Mutating a minibinder against a bacterial DUF4402 domain-containing protein

Target sequence: MLSFFAVVLSGLLWWAGTPARAAFAPTVALIPVSGIVTGQPESVKFSGQAQVSSELVLDTSKFNLPPAVILTFDLSGVSGTGSSSGAKYVAGGNGTNVYRRLVSADTVEITFPFTRGTTMSVSSAGLSSVRSGVVTFALSFDTNTGAITSGTANIAGPAFPY

Starting binder sequence: MKENIFILQRVGDYLIIVNPVKFPDGSDVYTVMIEKDNRPVHFALAKSLKEAEKVVNKFLSKNTKVKKVKFKEKKSLKLSGNRVLMEVELVR

Co-folded model of the target and the binder:
């Protein structure tokens, strides 16, 4: 089991004053999302709510010196409907993490896979058949805490092959 | 593996992000997302970290001259929700 421990870089200020932890409680936002991913075999209209959390990170060993956040996206509350079939599609995106420099407003693009129904089979032959879309989040932040203060989101696509 | 380990590693102009995800049917997979200039430029799925490593190195071989990674923990940072950010070894 990997245990959490301080990531340490030699730095007198960092060493002298603070344990090397990125340990602020995350803030969480529920952001309504909607949009259409076009493509074969049919376009899919998505809707629902994305859960986005933000956790302030001060560890400079892996990142630049400026404050940053880890944003975590959970799309389990997002589903789609096929435009011709009426079939249910499911977004696969529980727990996607990205790193962002902390700024007051940021546009963040997240690629997510989705499948028809609730079953996903991943194999070397199946990887190219999994469709993906993009959620574009426009987020506002409290630059002192990293908290998400507001946000909007839109789904579009396709994103990339595979 | 009970902690949710994800990889965040910069290689040149690229930021490599490998996330464990679970689909509603209980399937465990990894997403590989590679960013340049804070925008996704590559996305793939992998069944294991070993396969994710192959995907990442294939991308790097096509898009960089020499950059290669080995998914061997160098350092880690615990985040909320039992997540662990892991920095991995760069092969020079």
């Amino acid at each position: 089991m990997l245990s959490f421990f301080a990531v340490v870089l030699s730095g007198l200020l960092w060493w002298a004053g603070t344990p090397a932890r990125a340990a602020f409680a995350p803030t969480v936002a529920l952001i309504p999302v909607s949009g259409i991913v076009t493509g074969q075999p049919e376009s899919v209209k998505f809707s629902g709510q994305a859960q986005v959390s933000s956790e302030l990170v001060l560890d400079t060993s892996k990142f630049n010196l400026p404050p940053a956040v880890i944003l975590t996206f959970d799309l389990s509350g997002v589903s789609g409907t096929g435009s011709s079939s009426g079939a249910k599609y499911v977004a696969g995106g529980n727990g996607t993490n990205v790193y962002r420099r902390l700024v007051s407003a940021d546009t963040v693009e997240i690629t997510f896979p989705f499948t028809r129904g609730t079953t996903m089979s991943v194999s070397s032959a199946g990887l190219s058949s999994v469709r993906s879309g993009v959620v574009t989040f426009a987020l506002s932040f409290d630059t002192n805490t990293g908290a998400i203060t507001s946000g909007t989101a839109n789904i579009a696509g396709p994103a990339f092959p595979y | 593996m009970k902690e949710n380990i994800f990889i965040l590693q910069r290689v040149g102009d690229y930021l490599i992000i490998v996330n464990p995800v679970k689909f509603p049917d209980g399937s465990d997979v990894y997403t590989v997302m590679i960013e340049k200039d804070n925008r996704p430029v590559h996305f793939a799925l992998a069944k294991s970290l070993k396969e994710a490593e192959k995907v990442v190195n294939k991308f790097l071989s096509k898009n960089t001259k020499v950059k290669k990674v080995k998914f061997k923990e160098k350092k880690s940072l615990k985040l909320s929700g039992n997540r662990v950010l892991m920095e991995v070894e760069l092969v020079r």

The site on this DUF4402 domain-containing protein consists largely of strands, with nearby loops and helical segments. It mixes nonpolar target residues such as F63, Y99, P113 and F160 with polar and charged ones such as E55, N97, R100 and E109. The 92-residue binder meets it mainly through its own strands. Every structure and outcome here is computed, and none rests on a binding measurement.

All mutations are in the binder. Each mutant is built from the best design so far and compared with it.

1. What does V21K + L79E do to the starting design? Predicted binding is greatly reduced. Binder V21, on strand 2, only grazes target N94, while binder L79, on strand 6, rests against target E55 and I70. The mutant cannot be placed reliably, so its contacts are unknown. A glutamate at position 79 could repel target E55 and give up nonpolar contact, but the new lysine may share the blame. The starting design stays.

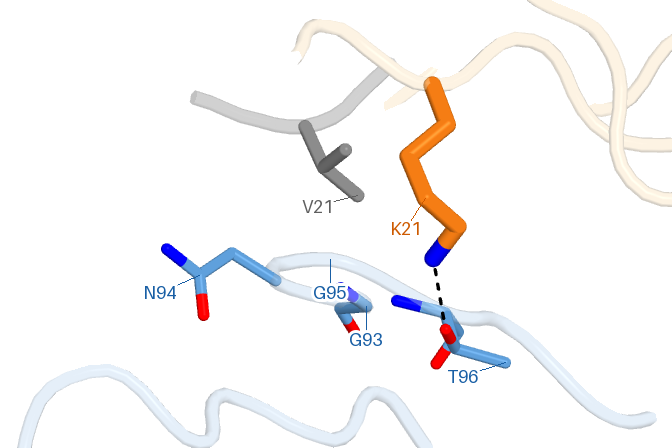
Binder mutation V21K, with the old side chain in gray, the new one in orange, and target G93, N94, G95 and T96 in blue. Here and below, any dashes link polar atoms that lie close in one sampled model; a bond that most other predictions lack is treated as absent in the text.

2. How does F23W + R83E fare? This mutant is predicted to bind far worse and is dropped. Binder F23, on strand 2, lies against target G92 and P113. Binder R83, on strand 7, forms a salt bridge with target E55 and hydrogen bonds to target T72 and N97. No trustworthy arrangement emerges for the mutant. Reversing the charge plausibly breaks that polar network, although the effect of the bulkier tryptophan cannot be separated out.

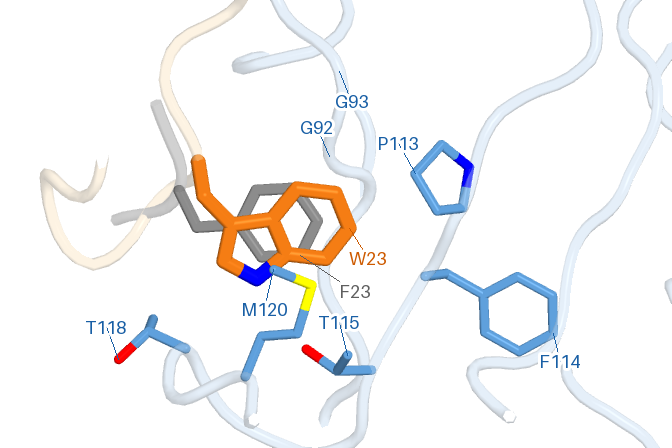
Binder mutation F23W near target G92, P113, T115 and M120.

3. What follows from E35R + K78N? The pair is expected to reduce affinity, so the starting design remains. Neither binder E35, on strand 3, nor binder K78, on strand 6, has a consistent partner on the target, and the mutant's position is uncertain. The contacts do not explain this result.

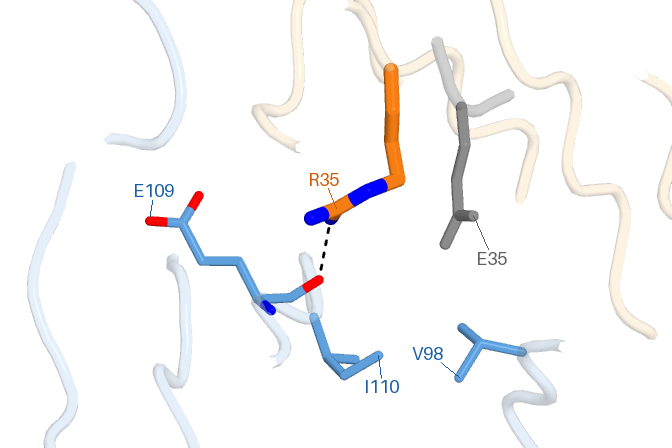
Binder mutation E35R with target V98, E109 and I110.

4. Does the hydroxyl added by F43Y matter? Yes, predicted binding is improved, and this mutant becomes the best design so far. On binder strand 4, the phenylalanine contacts target T111, S132 and F160. The tyrosine retains T111 and F160 and shows no new hydrogen bond, so the contacts offer no clear cause. An aromatic ring with a polar tip may simply suit this partly polar patch.

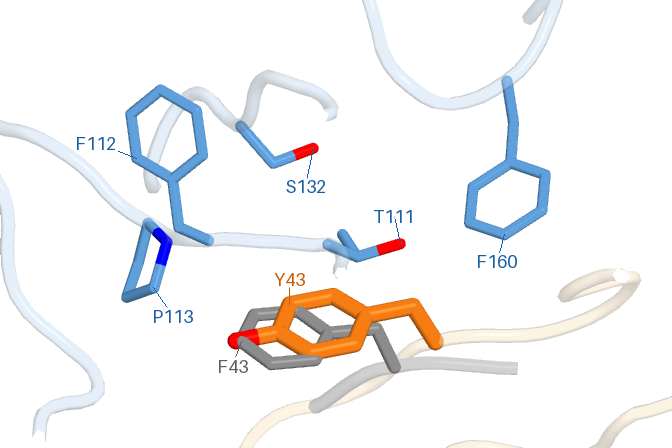
Binder mutation F43Y beside target T111, P113, S132 and F160.

5. What is the effect of E35L? It is computed to be unfavorable and is not kept. In the design carrying F43Y, binder E35 forms a salt bridge with target R100. Leucine has no charge to offer that arginine, and the mutant has no dependable modelled placement. A preference for an acid here would also fit mutant 3, though the bridge is not evident in that mutant's parent.

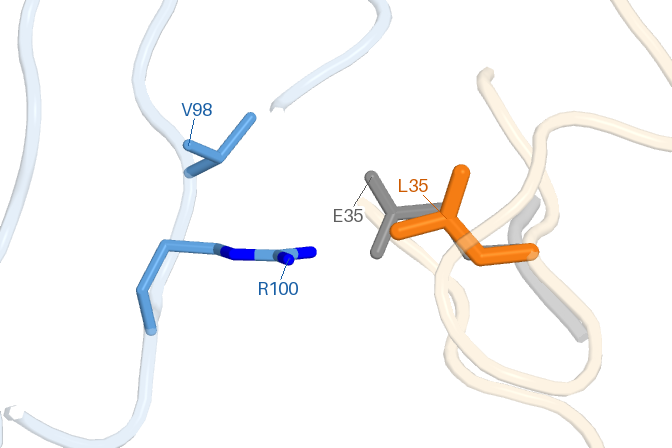
Binder mutation E35L with target V98 and R100.

6. How does V21M + H42L compare? Predicted binding is reduced, and both mutations are discarded. Binder V21 now sits against target G93, and binder H42, on strand 4, brushes target F160. Where the new side chains would lie is unresolved. Methionine may be too long for the space beside the target's glycine-rich loop, but losing the histidine could matter as well.

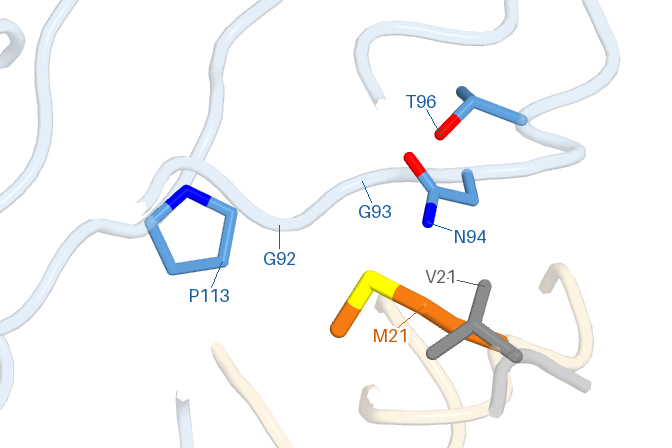
Binder mutation V21M near target G92, G93, N94 and P113.

7. What happens with F6Y + V21F? The mutant is predicted to bind worse and is set aside. Binder F6, on strand 1, contacts target I70 and N97, whereas the tyrosine makes no lasting contact. At binder position 21, phenylalanine trades target G93 for G92 and P113. Elsewhere, binder R39 loses its salt bridge to target E109, and binder R83 loses its hydrogen bond to target N97. The larger side chains may unsettle the wider fit, though neither can be singled out.

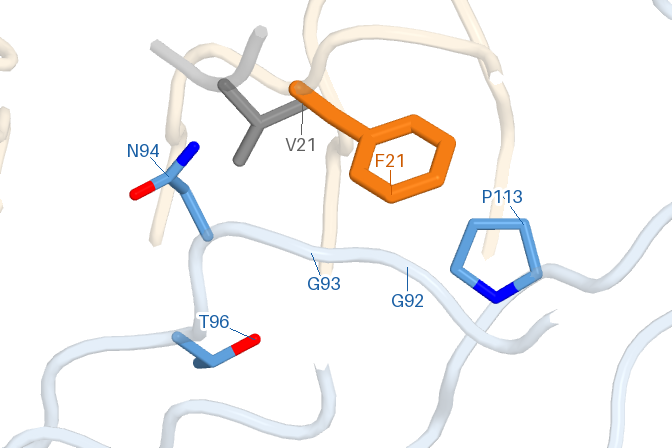
Binder mutation V21F near target G92, G93, T96 and P113.

8. What comes of V41Q? It is expected to reduce affinity sharply, so the valine stays. Binder V41, on strand 4, has only a glancing contact with target F160, and the mutant yields no convincing complex. So light a contact does not explain so large a loss. Valine favors strands, and one possibility is that it supports the binder's own fold.

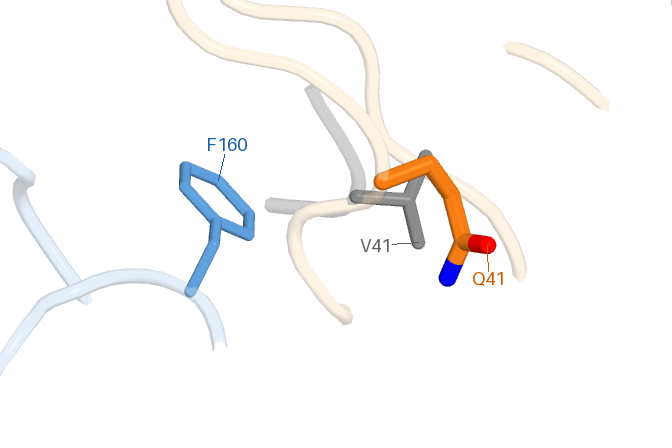
Binder mutation V41Q, laid onto the earlier design's pose, with target F160.

9. Where does P24T + Y43F lead? The combination is computed to be unfavorable and is not carried forward. Binder P24, in a loop, skims target V90 and M120, while threonine hydrogen bonds to the M120 backbone. The restored phenylalanine keeps target T111 and F160 and adds P113 and S132, and binder L45 also reaches target P113. Added contacts therefore need not mean better predicted binding. The result agrees with the preference for tyrosine in mutant 4, although removing proline may also loosen the loop.

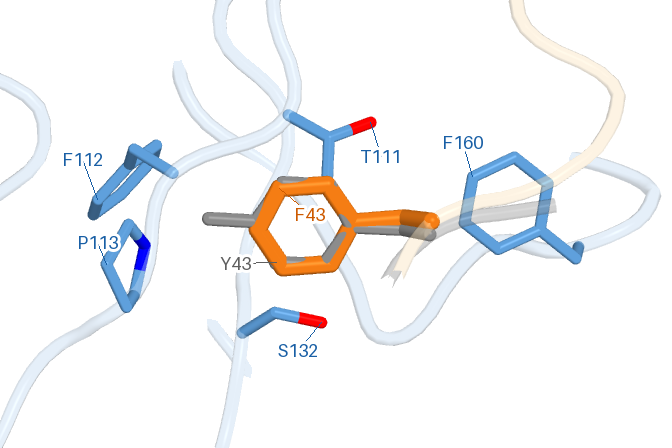
Binder mutation Y43F beside target T111, P113, S132 and F160.

10. Does F23Y make a difference? Predicted binding is essentially unchanged, and the phenylalanine is retained. Binder F23 contacts target P113 and V122, and tyrosine extends this to T115 and V130. The backbone of binder K22 gains hydrogen bonds to the backbone of target G93 and N94, and binder P24 meets target G92. However, the salt bridge from binder E35 to target R100 disappears. The gains and the loss may roughly cancel.

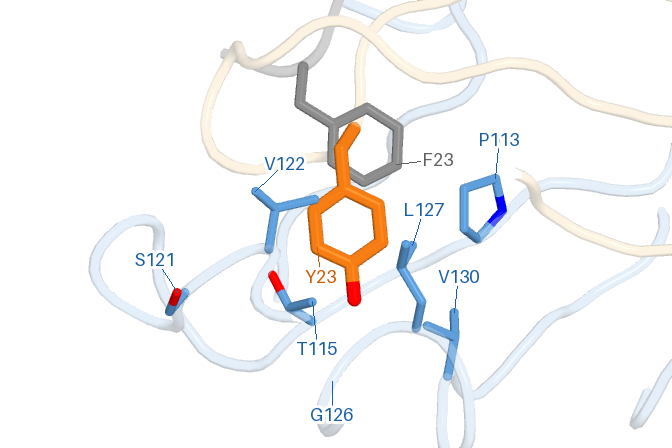
Binder mutation F23Y among target P113, T115, V122 and V130.

11. How does the design respond to N38Y? The mutation is expected to enhance affinity, and it joins F43Y in the best design so far. Binder N38, in a loop, hydrogen bonds through its backbone to target R100. Tyrosine preserves that bond and also lies against target Y99, R100 and R101. Its broad ring probably suits the aromatic and long arginine side chains there. Binder R10, L15 and V29 gain contacts with target L65, Y99 and V122, respectively. Binder F6 loses target I70, and the bridge from binder E35 to target R100 goes too, so that bridge appears dispensable here.

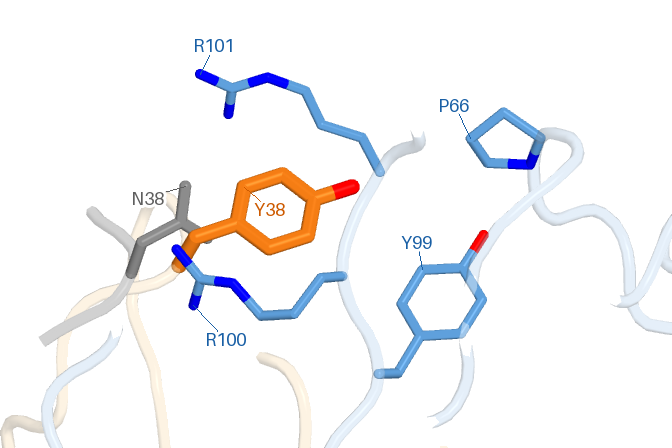
Binder mutation N38Y with target P66, Y99, R100 and R101.

12. What about R10P? This mutant is predicted to bind worse, so the arginine stays. Both residues, on binder strand 1, touch target L65, while binder V29 moves from target V122 to L127. These small differences say little about the loss. A likelier cause is the backbone, since proline lacks an amide hydrogen and tends to distort strands.

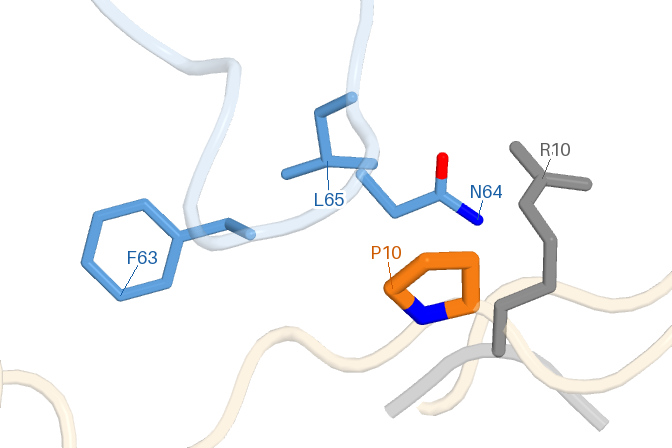
Binder mutation R10P next to target F63, N64 and L65.

13. What results from R39K + Y43R? Predicted binding is reduced, and neither mutation is kept. On binder strand 4, R39 forms a salt bridge with target E109, but lysine finds no regular partner. The new binder R43 takes over that bridge, hydrogen bonds to target T111 and maintains contact with T111 and F160. The binder also shifts: its V21 meets target G92 and P113, its F23 meets target V90, and its K75 leaves target F63. Relocating the bridge and removing the ring may give a poorer overall fit, with either mutation potentially responsible.

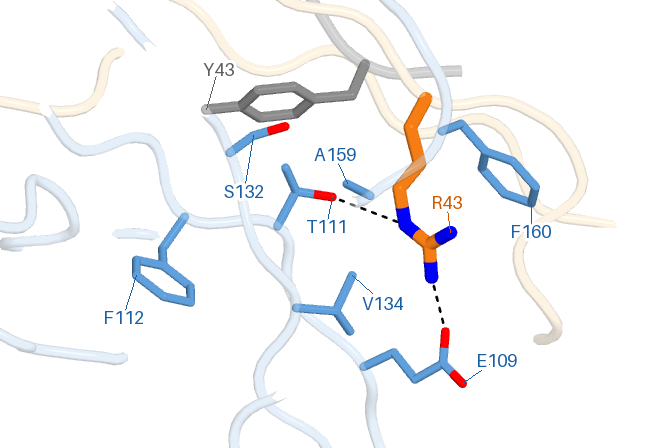
Binder mutation Y43R near target E109, T111, S132 and F160.

14. How does M33R + K75Y turn out? The pair is computed to be favorable, and both mutations enter the best design so far. Binder M33, on strand 3, hardly reaches target T111. Arginine lies along target V98 and hydrogen bonds to the backbone of target E109, despite the nearby positive charge of target R100. On binder strand 6, K75 contacts target K62 and F63 and hydrogen bonds to the K62 backbone, whereas tyrosine keeps only the packing against K62. Binder R10 gains a hydrogen bond to the backbone of target N64, binder E35 regains its bridge to target R100, and binder R39 loses its bridge to target E109. The arginine's reach is a plausible benefit, but neither mutation is tested alone.

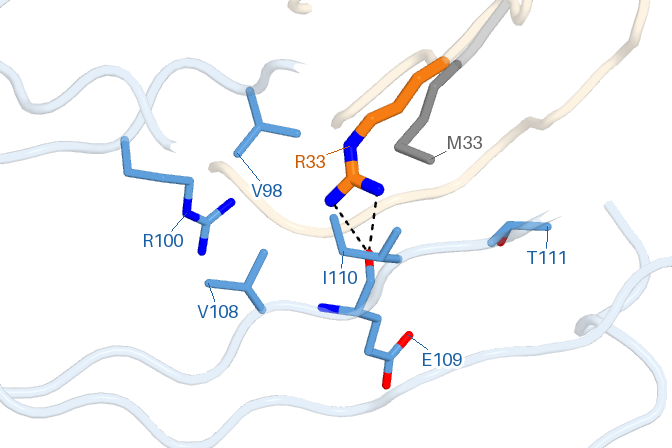
Binder mutation M33R with target V98, R100, E109 and T111.

15. What does I17M + E87A do? The mutant is predicted to bind better, and both mutations are kept. On binder strand 2, I17 contacts target V98, and the longer, more flexible methionine reaches Y99 as well. Binder position 87, on strand 7, touches target F63 as either glutamate or alanine. Binder F6 gains target V98, while binder D25 and Y38 lose packing against target M120 and R100, respectively. Wider nonpolar coverage, removal of a charge beside an aromatic ring, or both could account for the gain.

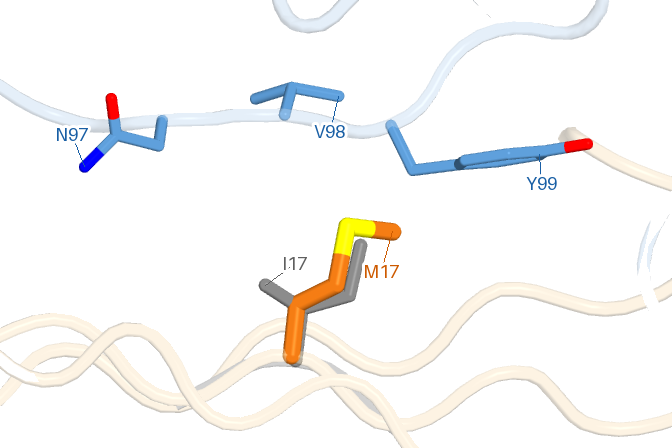
Binder mutation I17M beside target N97, V98 and Y99.

The best design overall is mutant 15, which carries I17M + M33R + N38Y + F43Y + K75Y + E87A. It is predicted to bind far better than the starting design, and its interface is modelled with confidence.

Final binder sequence: MKENIFILQRVGDYLIMVNPVKFPDGSDVYTVRIEKDYRPVHYALAKSLKEAEKVVNKFLSKNTKVKKVKFKEKYSLKLSGNRVLMAVELVR

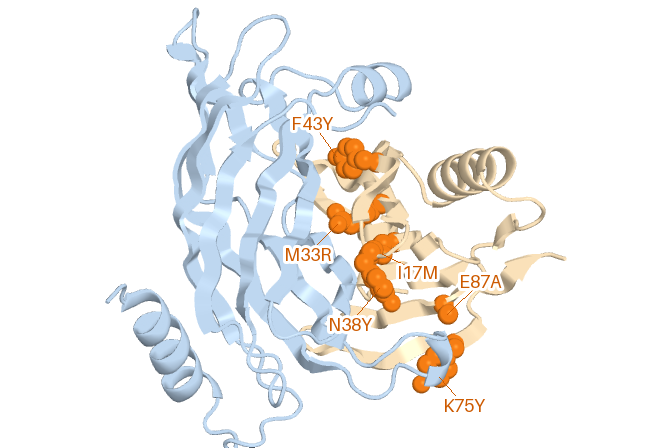
The whole final complex, with the target in pale blue, the binder in pale orange, and the side chains that differ from the start as orange spheres.

What does this target want from a binder? The predictions favor a broad nonpolar face secured by polar contacts. Binder F6, L8, L15 and M17 cover target L65, I70, V98 and Y99. Binder F23 and L45 cover the patch around target P113, L127 and V130, with tyrosine about as suitable as phenylalanine at position 23. Binder Y75, L77, L85 and A87 surround target F63 with uncharged side chains, and binder L79 rests on target E55 and I70.

Among the polar contacts, binder N19 hydrogen bonds to target N97, binder S80 to target E55, and binder R83 links target E55, T72 and N97. An acid at binder position 35 pairs with target R100, and an arginine at binder position 33 reaches the backbone of target E109. The clearest predicted gains, each isolated by a single mutation, come from tyrosines at binder positions 38 and 43. In the final model the first lies against target Y99 and R101, and the second against target T111 and Y162. M33R + K75Y and I17M + E87A are supported only as pairs.

In the binder, the predictions disfavor proline at position 10, leucine at 35 and especially glutamine at 41. With less certainty, because the evidence comes from paired mutations, they also argue against side chains larger than valine at 21, arginine at 35 or 43, and acids at 79 or 83, which face target E55.